# A minibinder against a Bacteroides DUF4248 protein

Our target was a DUF4248 domain-containing protein from Bacteroides, possibly one domain of it: MDNLKEFEEEVEERTWVINGFKTFSIVAQEYFPEYANSDAASKRMRNEIESDKLLFKEMQAAHYVHETTRLSPKQQQILFMIWGPEKIIIRYHITHK

Our starting point was a 67-residue minibinder: SPLTPAERRTVEEAAASLLAMVQTVEAADERGEQPPPAFTPRVPPRLIPPIFARARERLPEVRAARQ

The site had two parts. A target helix presented P73, K74, Q77, F80 and M81 to the binder's two helices. Beside it, a target strand, W16 to I18, paired with a short binder strand flanked by loops. All structures and binding effects here were computed, and none was measured.

## The second helix and nearby loops

In round 1, the binder with Q34N and F52E was predicted to bind far worse than the start, with no reliable placement on the target. Loop residue Q34 had only grazed the target, whereas F52, in the second helix, had rested against the target's F80, M81, G84 and P85. Burying a charge in that nonpolar patch was the likelier problem.

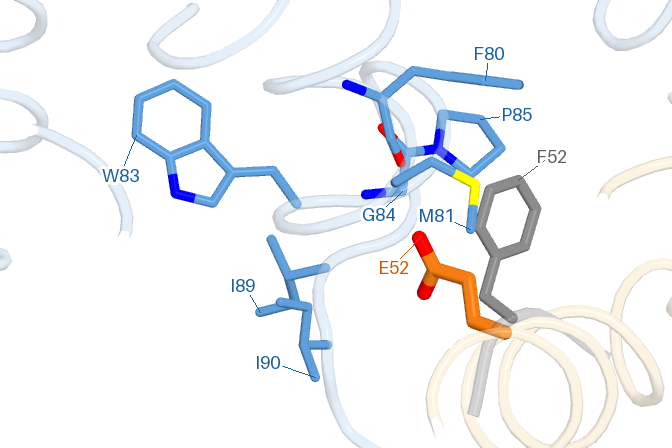
F52E overlaid on the earlier pose near target F80, M81, G84 and P85, with the old side chain gray, the new one orange and target residues blue. In every panel, a dashed line is a polar contact in that particular model; only those that persist from model to model count as bonds in the text.

Round 2 paired R42K with A55E and gave a large loss in predicted affinity, again without a convincing complex. Loop residue R42 had just brushed the target's E12, and A55, in the second helix, its M81. Such faint contacts did not explain the result.

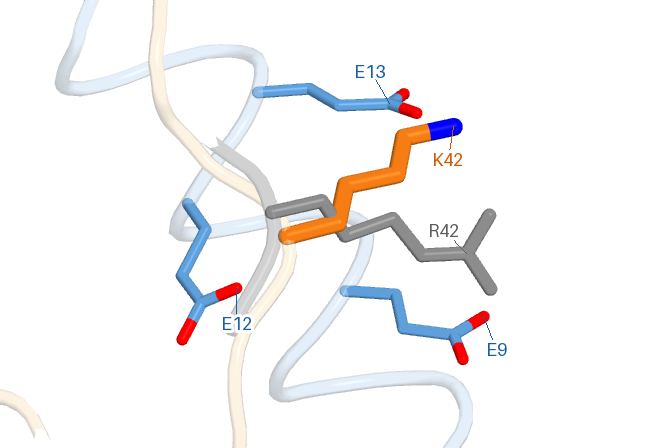
R42K overlaid on the earlier pose near target E9, E12 and E13.

## The strand and its surroundings

With A38V and T40S in round 3, modelled affinity rose above the start, and both were carried forward. V38 kept the backbone hydrogen bond to the target's I18 and added side-chain packing there. Valine also suits a strand, so it may have steadied the pairing. Just past the strand, S40 kept its backbone bond to the target's W16 but gave up threonine's contact with F80.

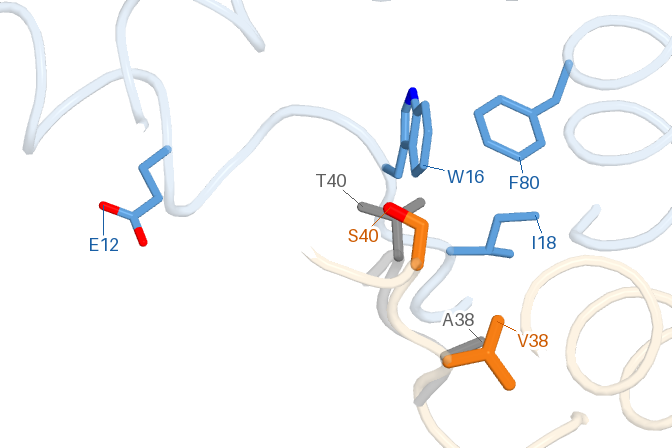
A38V and T40S beside target W16, I18 and F80.

Introducing P36W, P45T and P49V in round 4 was predicted to weaken binding greatly. Loop residue 36 traded a glancing contact with the target's I18 for one with R91. In the second helix, position 45 left the target's H93 to hydrogen-bond with F80's backbone, while position 49 still had no lasting contact. The binder shifted, and V38 lost its hold on I18. Removing three rigid prolines may have loosened the shape that aligned the strand.

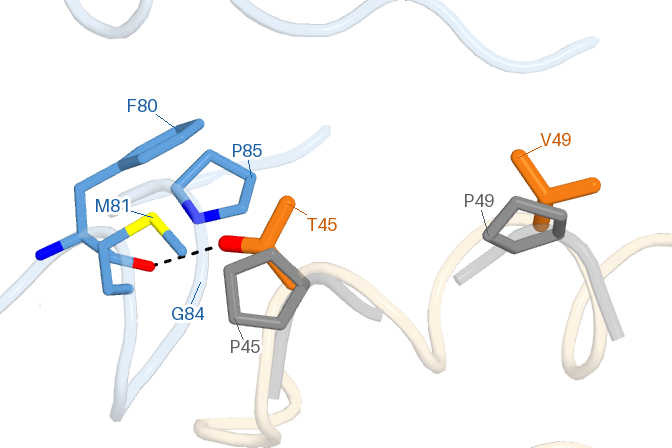
P45T and P49V near target F80, M81, G84 and P85, with the old binder overlaid on the new pose.

Round 5 combined V22S, R42L and R56V, and the binder was expected to bind far worse, with no dependable pose. V22, in the first helix, had leaned on the target's Q77 and M81, and R56, in the second, had hydrogen-bonded to M81's backbone. Serine offers less nonpolar surface, and valine's side chain cannot make that bond, so either could have mattered. R42 had had no stable partner.

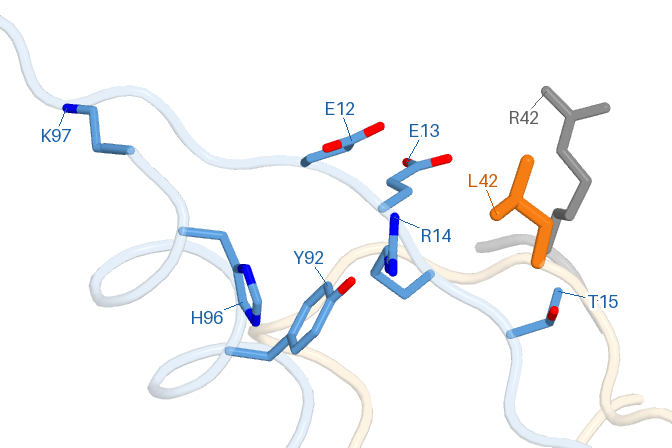
R42L near target E12, E13, R14 and T15.

Q34N returned in round 6 alongside P37A, for a large gain in predicted affinity, and both were kept. N34 now lay against the target's P73. Position 37 went from packing on the target's N19 to a backbone hydrogen bond with I18, and the binder shifted, moving V38 from I18 to V17. Alanine has the backbone NH that proline lacks, which plausibly allowed this new pairing, though neither mutation was tested alone.

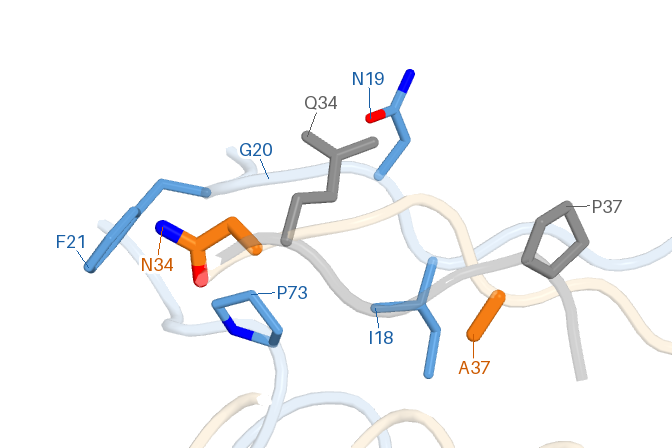
Q34N and P37A near target I18, N19, G20 and P73.

In round 7, P41L, P49L and A55S sank modelled affinity far below the best design so far, leaving the placement uncertain. Loop residue P41 had made a backbone bond to the target's R14 and rested on W16, while positions 49 and 55 had contributed little contact. Proline's ring may have held the loop in shape for that pairing.

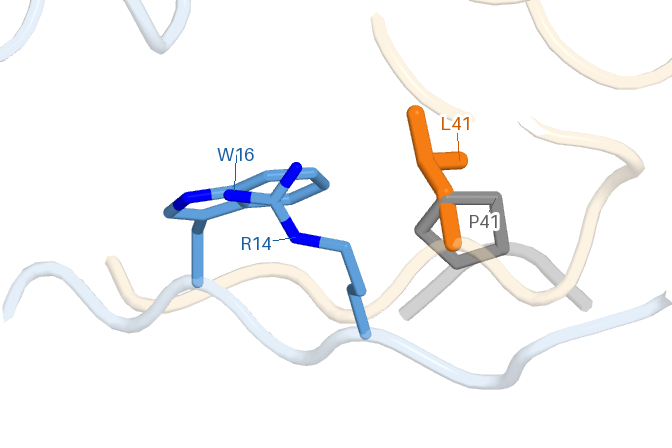
P41L overlaid on the earlier pose beside target R14 and W16.

## The helical faces and the loops between them

Introducing V22P and R42W in round 8 was also predicted to weaken binding sharply, and no trustworthy complex emerged. V22 had sat against the target's Q77 and M81, and R42 by now lay along its E13. Proline could have disrupted the first helix, and tryptophan removed a positive charge beside an acidic loop.

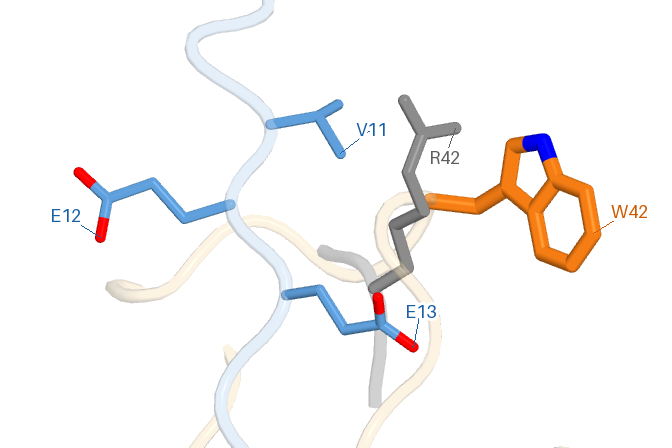
R42W overlaid on the earlier pose near target V11, E12 and E13.

In round 9, I48F and L59F, both in the second helix, were predicted to make the binder bind worse. F48 stayed on the target's W16 but exchanged P85 for I88, and F59 turned a marginal contact with M81 into fuller packing. The larger rings found partners, but perhaps fitted less well than the side chains they replaced.

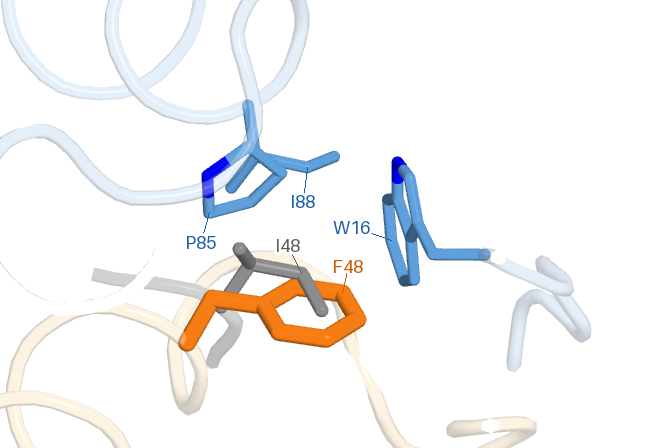
I48F among target W16, P85 and I88.

Round 10 brought A16D, M21F and P36N, with a gain in predicted affinity, and all three were retained. In the first helix, position 16 stayed clear of the target, while F21 met the target's I18 and F80 as methionine had, possibly filling that nonpolar space more firmly. Loop residue 36 withdrew from the target's N19, and the binder's P35 settled onto I18 and N19. The binder's E26 also formed a salt bridge with the target's K74. No single mutation could be credited.

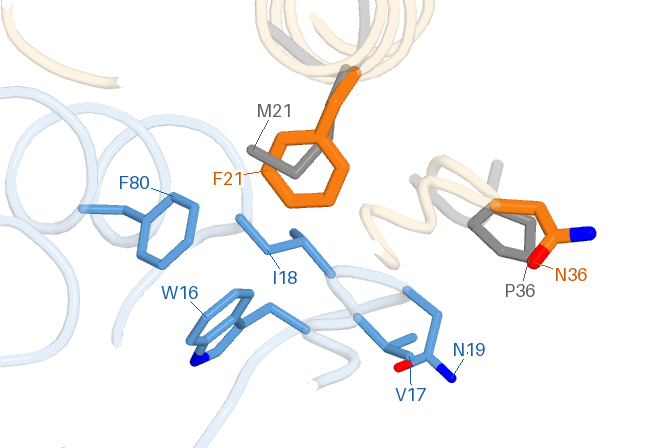
M21F and P36N near target W16, I18, N19 and F80.

With A6Q, L18W and P35S in round 11, modelled affinity fell far below the best design so far. Position 6 remained away from the interface. The binder's W18, in the first helix, still met the target's F80 and M81, but its bulk may have displaced its neighbours, since V22 lost M81 and E26 lost its salt bridge. S35 gained a backbone bond to the target's G20 while surrendering proline's packing on I18, N19 and P73.

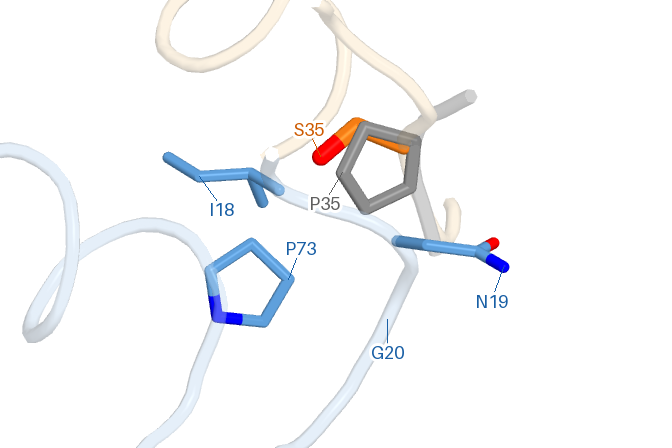
P35S near target I18, N19, G20 and P73.

Introducing V25A and D29E into the first helix in round 12 was expected to weaken binding greatly. V25 had nestled among the target's I18, P73 and Q77, and alanine held on to none of them. E29 stayed against the target's K74 and added a hydrogen bond to its backbone. That polar gain apparently could not make up for the lost packing.

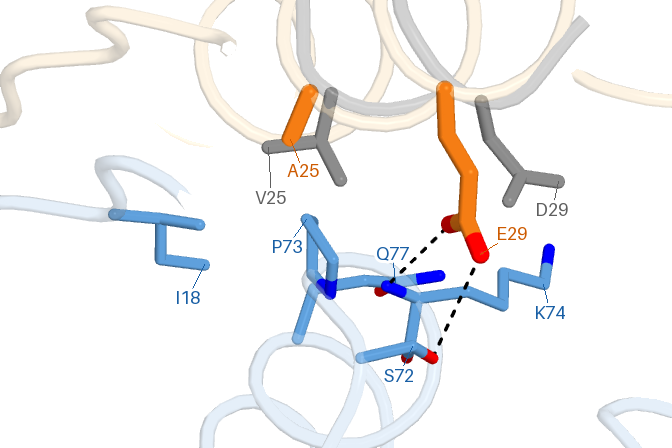
V25A and D29E near target I18, P73, K74 and Q77.

In round 13, the binder with A55E and R56K was predicted to bind far worse. E55, like alanine, hardly reached the target's M81, and K56 lost arginine's packing and hydrogen bond there. The binder shifted, and its P35 and P41 lost contacts too. Positive charge alone seemed insufficient at position 56, although A55E had also accompanied the loss in round 2.

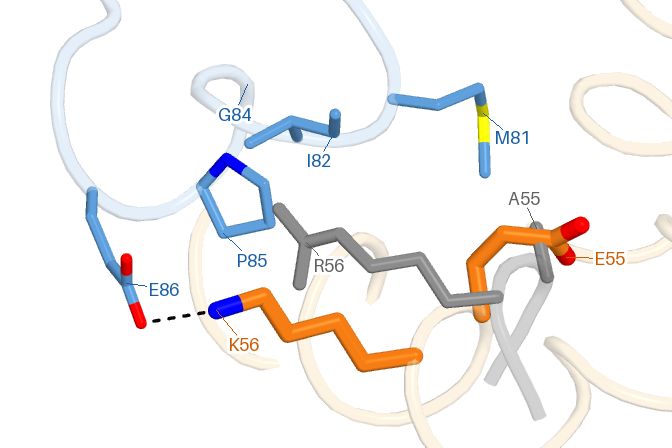
A55E and R56K near target M81, I82 and E86.

## The loop contacts and the second helix

Round 14 paired P35M with A55V and gave a loss in predicted affinity. M35 kept the target's I18 and P73 but let go of N19, which the binder's N36 picked up. V55 pressed more fully against the target's M81, and R56 gained a salt bridge with E86. The contacts left the decline unexplained, though methionine may have made the loop too flexible.

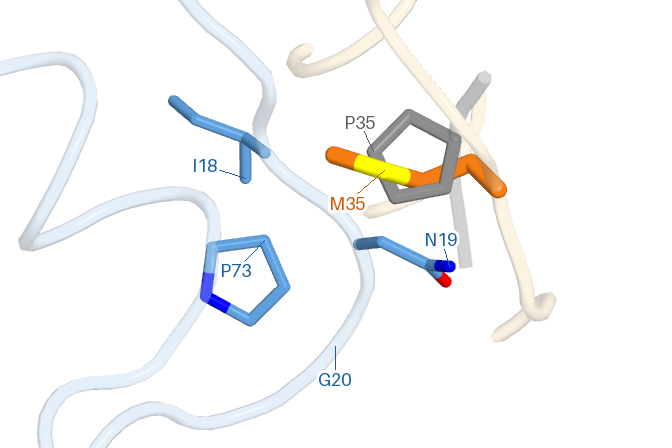
P35M near target I18, N19, G20 and P73.

With P35F, V43Y and R46Q in round 15, modelled affinity dropped far below the best design so far, and the binder found no reliable position. Besides replacing P35, this variant altered loop residue V43, whose backbone had bonded to the target's E12, and removed the charge that R46, in the second helix, had paired with E9. Crowding by the new rings or the missing salt bridge could have been responsible.

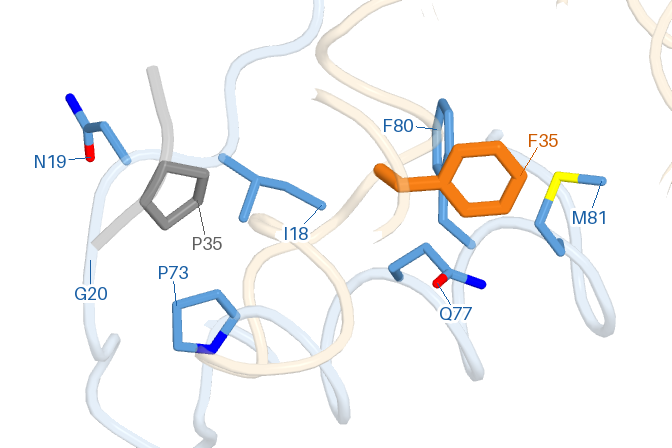
P35F overlaid on the earlier pose near target I18, N19, G20 and P73.

Introducing A37Y and S40T in round 16 was predicted to weaken binding sharply. Y37 preserved the strand's backbone bond to the target's I18, but nearby P35 lost I18 and N19. T40 kept serine's hydrogen bond to the target's T15 and merely packed against E13, where serine had bonded. Small side chains seemed to suit this stretch, consistent with round 3.

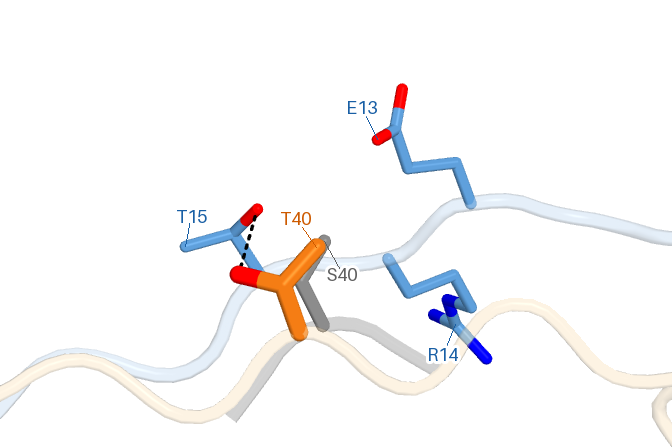
S40T beside target E13, R14 and T15.

In round 17, the binder with I48L and R56E was expected to bind far worse, with no credible pose. I48 had fitted against the target's W16 and P85, and leucine changed its branching. Glutamate could not donate R56's hydrogen bond to the target's M81, and it may have been repelled by nearby E86.

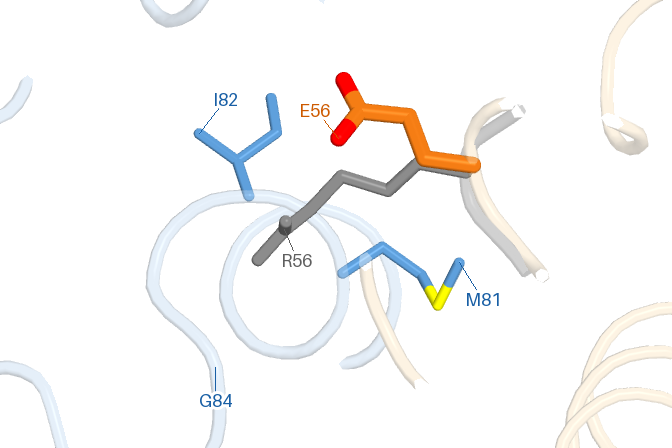
R56E overlaid on the earlier pose near target M81, I82 and G84.

## The whole interface

The best design overall came from round 10 and carried A16D, M21F, Q34N, P36N, P37A, A38V and T40S. It was predicted to bind far better than the start, with a confidently modelled interface.

Its sequence was: SPLTPAERRTVEEAADSLLAFVQTVEAADERGENPNAVFSPRVPPRLIPPIFARARERLPEVRAARQ

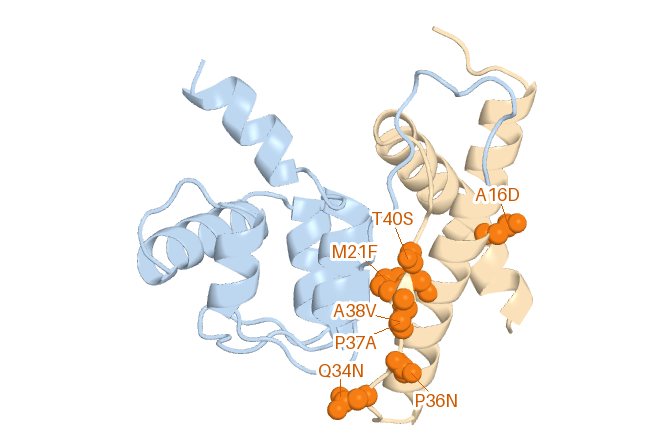
The final complex, with the target pale blue, the binder pale orange and side chains that differ from the start as orange spheres.

So what did this target want? The predictions favored nonpolar cover for its I18, P73, F80, M81 and P85, supplied by the binder's L18, F21, V22, V25, I48 and F52. They also favored backbone pairing along the target's E12 to I18, through the binder's A37, F39, P41 and V43, with a small hydrogen-bonding serine at 40 and prolines kept at 35 and 41.

Around that core, the favored design placed the binder's E26 against the target's K74, R42 and R46 against the acidic E13 and E9, and R56 against M81's backbone. Mutations always came in groups, so these preferences remained inferences. The predictions argued against a charge at 52, shrinking 25, disturbing 22 or 48, replacing the arginines at 42 and 56, and adding bulky rings at 18, 35 or 37.